Redesigning a Minibinder Against Ribonuclease VapC

The surface that this binder covered on the bacterial ribonuclease VapC was made mostly of helices and their adjoining loops. One helix presented a row of charged arginine and glutamate side chains, and beside it lay a nonpolar patch of leucine, isoleucine and phenylalanine.

The target sequence: MSTGYMLDTSICIEILRGRSAALNARLRSEHEPLHVSTVVVMELAVGPSKLADSRRAERLESFLARLDILAFDEDAARHTAAIRADLERRGRPIGPYDYQIAGHARSRGLTVVTRNTGEFERVAGLRVEDWSDVGKGVHE

The starting minibinder, 79 residues long: MRELTDEEEAEYYRLEREFAKAWPRPRIDPDEILGTPYENFLRMRRRVLSSTDPEVLSSARLREALARLEAFFAEVEAR

Computed backbone of the complex, before any changes:
Amino acid sequence: MSTGYMLDTSICIEILRGRSAALNARLRSEHEPLHVSTVVVMELAVGPSKLADSRRAERLESFLARLDILAFDEDAARHTAAIRADLERRGRPIGPYDYQIAGHARSRGLTVVTRNTGEFERVAGLRVEDWSDVGKGVHE
Amino acid sequence: MRELTDEEEAEYYRLEREFAKAWPRPRIDPDEILGTPYENFLRMRRRVLSSTDPEVLSSARLREALARLEAFFAEVEAR
Repeated sequence: MSTGYMLDTSICIEILRGRSAALNARLRSEHEPLHVSTVVVMELAVGPSKLADSRRAERLESFLARLDILAFDEDAARHTAAIRADLERRGRPIGPYDYQIAGHARSRGLTVVTRNTGEFERVAGLRVEDWSDVGKGVHE
Repeated sequence: MRELTDEEEAEYYRLEREFAKAWPRPRIDPDEILGTPYENFLRMRRRVLSSTDPEVLSSARLREALARLEAFFAEVEAR
């Protein structure tokens, strides 16, 4: 109970596609609240907003209603800055929203759940998991 | 069950969000989100009715939210 999970945008998209049996099974087995940053909410909302697609917008709201949405705050911003400085110094940058998601998760002591483990694993002091397609690495 | 009109679908999602927020411990089951409204409803209803969780069993809020969904589909079917 000293840890929990924050979903990144990639895993949320995969949930909304509904095509990964491994991800679906893992979600059904998780009984603690799952978290998303308001950064992820922003990223997910772009598509429905651009297309005026009411069904897609409603499904997004249905999905978000099941999550604990965490506002990106000052502590998250300070962690983000430290992560960015460290990774830029090491020549291993990640995406700008990925910095924020990582900083937010680390500031709250949460494990990031993502399909992009290679990027998030660069972040010192951050636990990272991929709940989707457990067989993918075998067939590269 | 027949396809919902756009207005009925909007009302379904309003009721469904109230149901989702009524859970004492929210969790995600994609099968309750990604199907047709009626398929999603049947799965949500089954999960409530089959639960042994004391917090679920004692939640008036959750049962009221489920009852509103049941009434909604009863009205759709009666038309």

Every structure and outcome described here reflects a computer model's view of the interface, and none was measured in a laboratory.

In the starting design, the binder's first helix lay along target residues R55 to R66, and the loop that followed reached across to target L16, L27, R28 and F63. Each step altered the parent sequence, meaning the best design found up to that point, and was judged against it.

The first step combined K21W, E32Y and I33R. Binder K21 rested on target A65, binder E32 grazed target R66, and binder I33 lay against target F63 and R66. Should these changes be made, the prediction ran, recognition of the target would deteriorate sharply, and they were set aside. At positions 21 and 32 the new residues kept the old contacts. Binder R33 hydrogen-bonded to the backbone of target I15 but came close to the positive charge of target R59, and binder D29 lost its salt bridge to target R28. Charge repulsion may have contributed, although no change was tested alone.

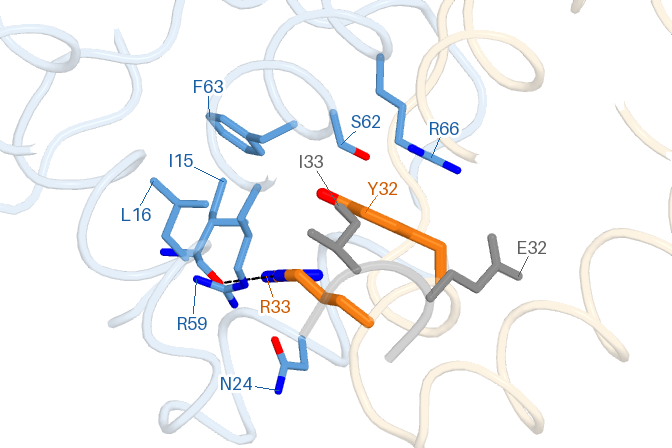
Binder changes I33R and E32Y, with old side chains in gray, new ones in orange, and target residues including I15, R59, F63 and R66 in blue. The close-ups each come from a single predicted structure, whose polar contacts are dashed; the discussion ignores those that don't recur across predictions.

The next step made A10K, D31W and L34W. Binder A10 only brushed target E58, binder D31 formed a salt bridge with target R28, and binder L34 touched target L16 while its backbone hydrogen-bonded to target R59. Predicted binding with these changes worsened greatly, so the parent sequence stood. Binder K10 found no steady partner, W31 lay against target R28 without the charge pairing, and W34 met target I15, G18 and N24. The backbone hydrogen bonds from binder positions 34 and 35 to target R59 disappeared, suggesting that the bulky rings had displaced the loop.

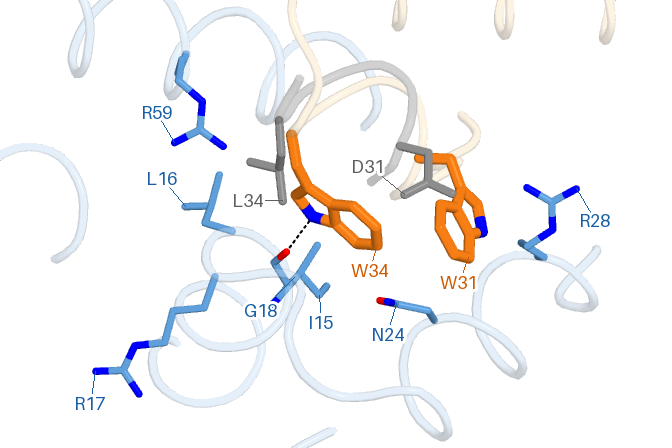
Binder changes L34W and D31W, with target I15, L16, G18, N24, R28 and R59.

G35A replaced a binder glycine whose backbone hydrogen-bonded to target R59. With G35A in place, modelled binding was stronger than for the parent sequence, and the change was carried forward. The alanine itself had no steady target contact, but binder E9, A10 and Y13 gained packing against target R55, S54 and R59, respectively. Meanwhile binder A20 left target R66, and binder D29 left target R28. Alanine allows fewer backbone conformations than glycine, so it may have acted indirectly by reshaping the loop.

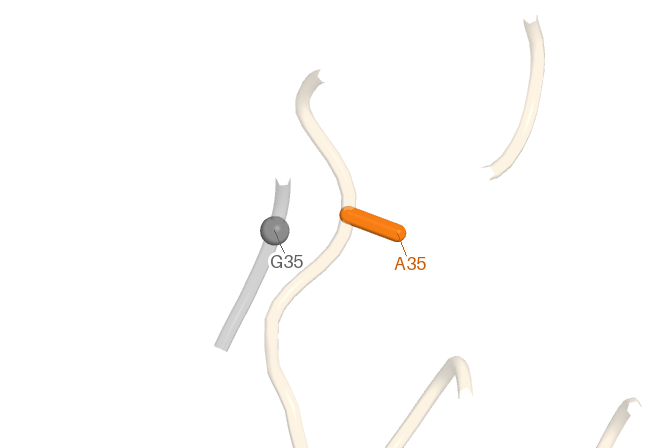
Binder change G35A, with no target residue near enough to be drawn.

E16A removed a glutamate in the first helix that hydrogen-bonded to target S62 and formed a salt bridge with target R66. With E16A introduced, the computed affinity held steady, and the parent sequence was retained. The alanine scarcely reached either partner, but binder Y13 gained contact with target S62, as did binder A20 with target R66. This packing may have offset the loss, and exposed salt bridges often contribute little because water competes for both charges.

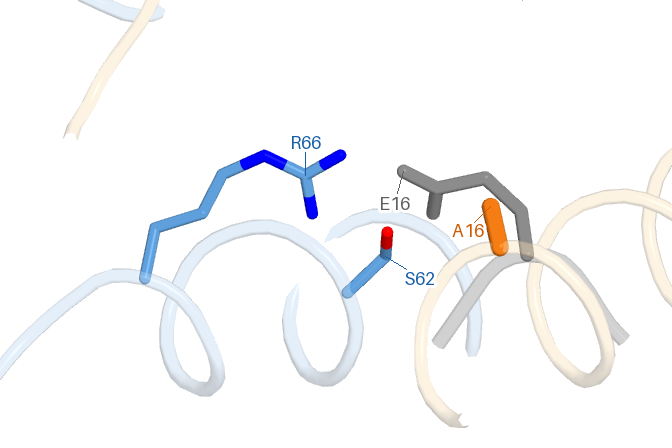
Binder change E16A beside target S62 and R66.

D29I altered a loop aspartate that by now had no steady contact with the target. In silico, the variant's affinity declined relative to the parent sequence, and it was dropped. The isoleucine also found no partner, while binder A20 regained target R66. These contacts did not explain the decline.

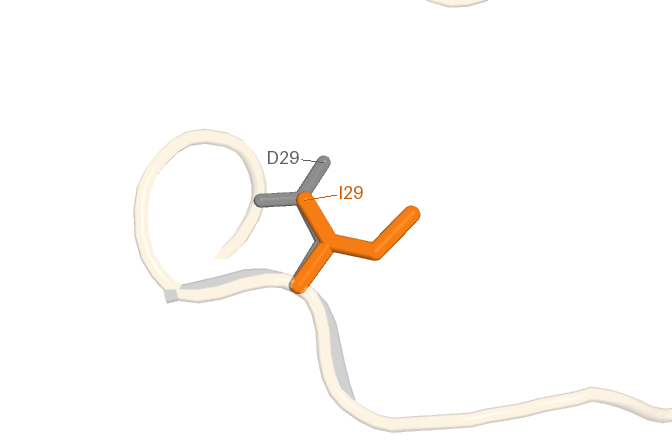
Binder change D29I, with no target residue within drawing distance.

K21Q, I33N and L34D were then made together. In the current parent sequence, binder K21 just reached target A65, binder I33 lay against target L16 and G18, and binder L34 skimmed target R17 and G18. Should all three be made, recognition was expected to deteriorate severely, and none was kept. Binder Q21 packed against target A65, and binder N33 hydrogen-bonded to target R59 and the backbone of target I15, while D34 held no lasting contact. As in the first step, a polar residue at binder position 33 accompanied a large loss despite new hydrogen bonding. This hinted that the end of the loop preferred nonpolar side chains, without isolating the cause.

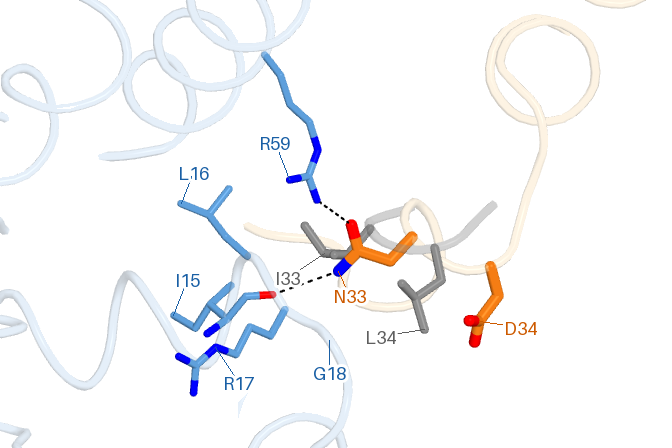
Binder changes I33N and L34D, with target I15, L16, R17, G18 and R59.

K21L changed only the lysine that lightly touched target A65. Predicted binding with K21L improved, and the leucine joined G35A in the parent sequence. Binder L21 settled against target A65 and binder A20 against target R66, although binder R17 lost its salt bridge to target E58. The methyl group of an alanine offers a lysine no charge to pair with, and leucine probably covered it better. Tryptophan and glutamine had also reached target A65, but their companion changes obscured their own effects.

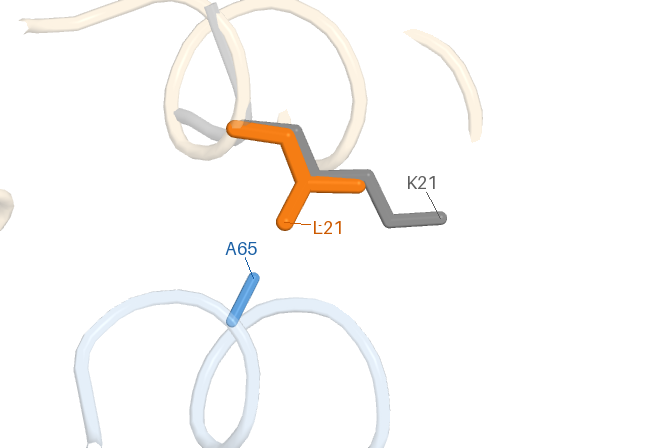
Binder change K21L beside target A65.

R17K exchanged one positive residue for another where the binder's arginine lay across target E61 and S62. With R17K in place, modelled binding was about the same as for the parent sequence, which was retained. The lysine kept both contacts and added a salt bridge to target E61, while binder R27 lost its hydrogen bonds to the backbone of target L27 and R28. The gain and the loss may have cancelled.

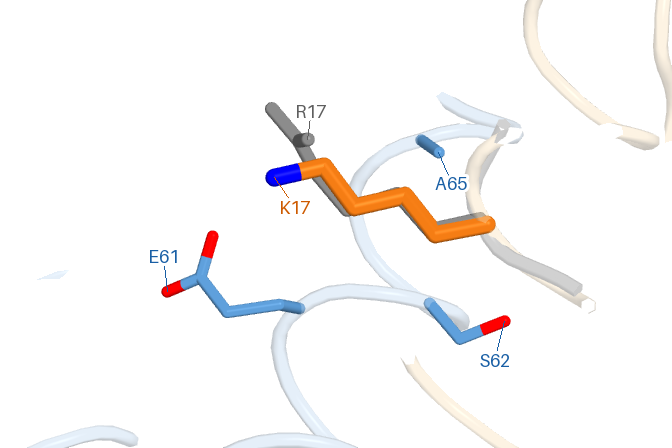
Binder change R17K, with target E61, S62 and A65.

E16A was tried again, now alongside binder L21, with the glutamate still bonded to target S62 and R66. Once it was introduced, the computed affinity stayed level, and the change was not adopted. Binder Y13, A20 and P26 gained packing against target S62, A65 and P33, respectively, while the losses included a salt bridge from binder E32 to target R66. The glutamate thus appeared dispensable in both backgrounds.

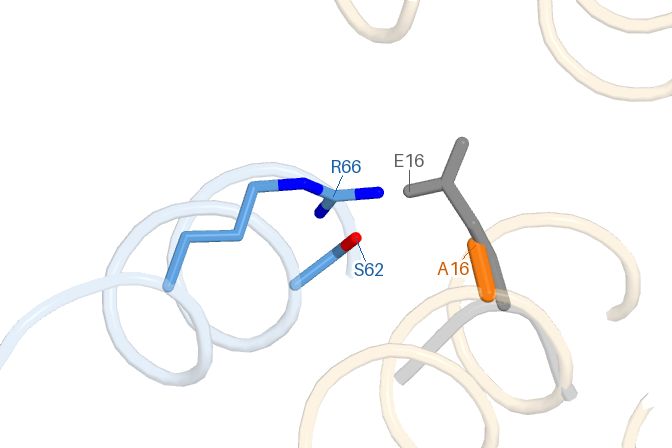
Binder change E16A in the design carrying L21, with target S62 and R66.

Y13R replaced a tyrosine in the first helix that rested on target E58 and R59. In silico, the variant's affinity fell far below that of the parent sequence, and it was discarded. The binder could no longer be placed on the target with confidence, so no new contacts could be read. The ring had probably covered the hydrocarbon stems of these long side chains, whereas arginine would have brought another positive charge near target R55 and R59.

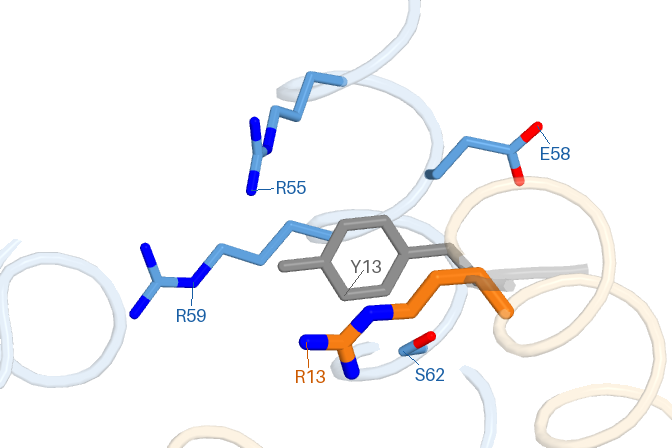
Binder change Y13R, with target R55, E58, R59 and S62.

W23M concerned a loop tryptophan with no steady target contact. Should this change be made, recognition was predicted to continue essentially unaltered, and the tryptophan stayed. The methionine was likewise out of contact, which probably explained the tolerance. Farther along the loop, binder L34 gained target G18 and binder I28 lost target L27.

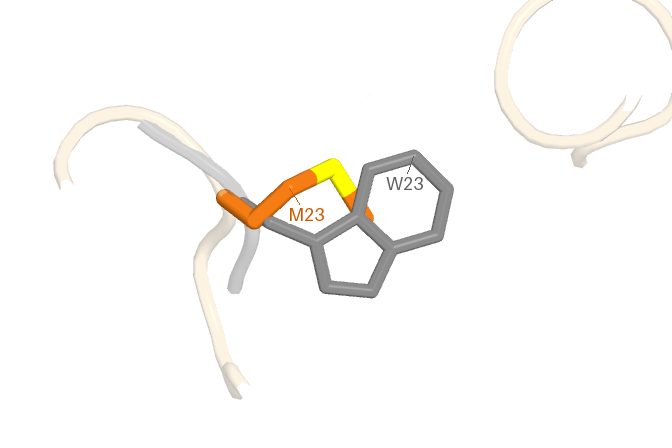
Binder change W23M, with no target residue close enough to show.

Another step combined E9F, E16T and L21F. Binder E9 lay against target R55, binder E16 bonded to target S62 and R66, and binder L21 covered target A65. Predicted binding with this combination worsened greatly, and it was rejected. No reliable arrangement of the complex emerged. Since position 16 had tolerated alanine, the phenylalanines were plausible causes, especially the one that removed a negative charge beside target R55. Threonine suits helices less well than alanine, however, and could not be cleared.

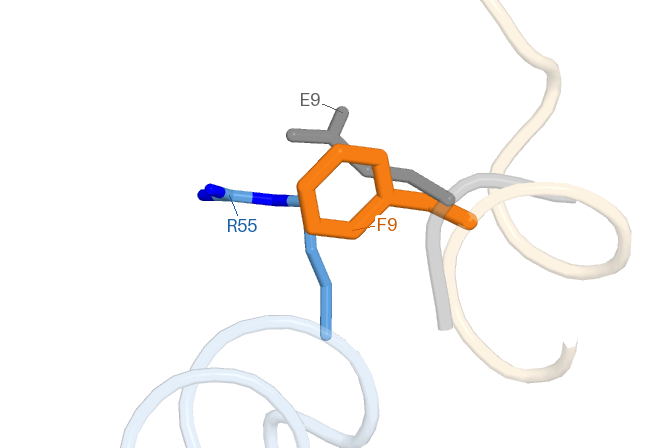
Binder change E9F beside target R55, with the variant laid onto the earlier design's pose.

T52D altered a threonine in a later binder loop that made no steady contact with the target. With T52D in place, expected binding was about the same as for the parent sequence, which remained in use. The aspartate found no partner and no other contacts shifted, as would be expected of a position outside the interface.

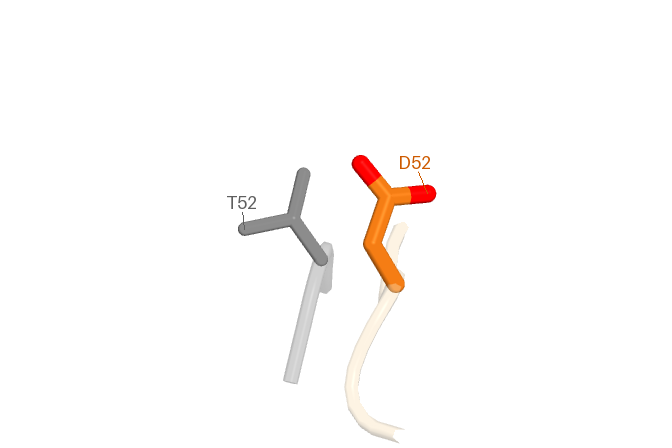
Binder change T52D, with no target residue near enough to appear.

E16A, F19Y and I28L came together next. Binder E16 bonded to target S62 and R66, binder F19 had no steady partner, and binder I28 sat among target I15, L27, F63 and L67. With these changes introduced, the computed affinity rose, and all three entered the parent sequence. Binder L28 kept target I15, F63 and L67, gave up target L27, and reached target L34 and R66. Binder A16 and Y19 made only glancing contacts, and the packing gains of the previous E16A step returned. Leucine branches farther from the backbone than isoleucine and may have fitted the nonpolar patch better. E16A alone had been neutral, but the benefit could not be divided among F19Y, I28L and the combination.

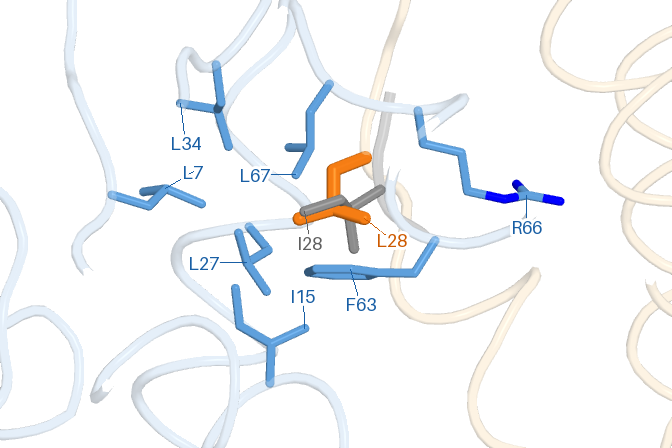
Binder change I28L among target L7, I15, L27, L34, F63, R66 and L67.

P26D replaced a loop proline that nestled against target P33, R66, L67 and D68. In silico, the variant's affinity declined steeply relative to the parent sequence, and the proline stayed. The aspartate only grazed target R66, and neighboring binder R27 lost its hydrogen bonds to target H31 and the backbone of target R28. Proline probably supplied both a nonpolar surface and a stiff backbone, while aspartate may also have been repelled by target D68.

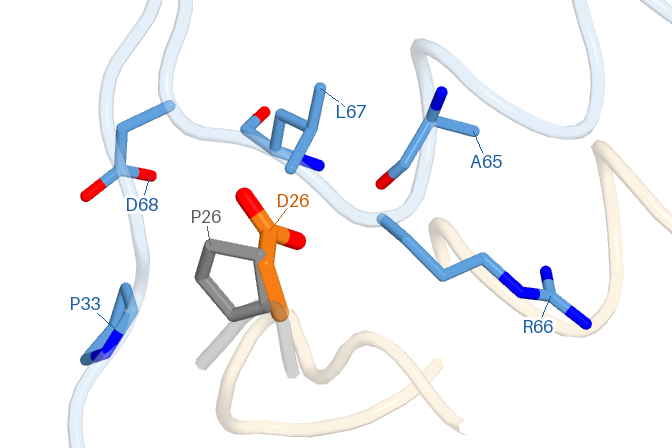
Binder change P26D, with target P33, A65, R66, L67 and D68.

M44I changed a methionine in the binder's second helix that only just reached target R66. Should M44I be made, recognition was expected to deteriorate, so the methionine was kept. The isoleucine had no steady target contact. Binder P26 lost target R66 and binder R27 lost contacts with target R28 and H31, although binder I33 gained target L16 and R59. The methionine may have supported the binding loop in a way that a shorter, branched side chain could not.

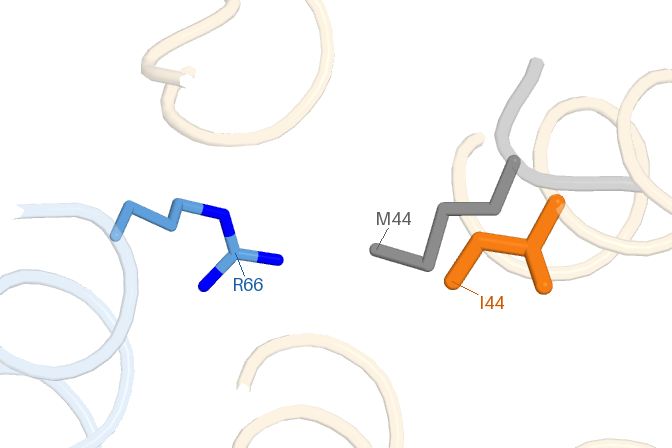
Binder change M44I beside target R66.

The best design overall carried E16A, F19Y, K21L, I28L and G35A. It was predicted to bind far better than the starting design, and its interface was modelled with confidence.

Its sequence: MRELTDEEEAEYYRLAREYALAWPRPRLDPDEILATPYENFLRMRRRVLSSTDPEVLSSARLREALARLEAFFAEVEAR

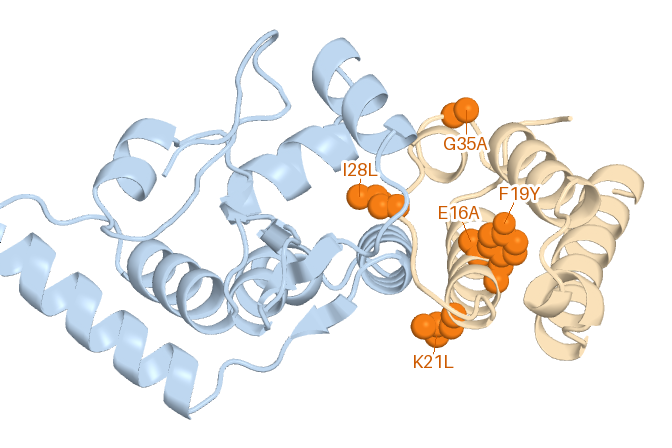
The whole final complex, with the target in pale blue, the binder in pale orange, and side chains that differ from the start as orange spheres.

Along the target's charged helix, the predictions favored a binder helix with an aromatic Y13 lying across target R55, E58, R59 and S62. Complementary charges flanked it, with binder E9 paired to target R55 and binder R14 to target E58, while nonpolar A20 and L21 covered target A65. Binder position 16 needed no charge, and position 17 accepted arginine or lysine.

In the binder's loop, the favored design had proline at 26, leucine at 28 in the patch around target F63, and alanine in place of glycine at 35. Binder R27 supplied hydrogen bonds, and binder D31 and E32 paired with target R28 and R66. The predictions disfavored arginine at binder position 13, aspartate at 26, and isoleucine at 29 or 44, even though those last two positions had little contact with the target. On the weaker evidence of combined changes, they also argued against polar residues at 33 and 34, tryptophans at 31 and 34, and phenylalanines at 9 and 21.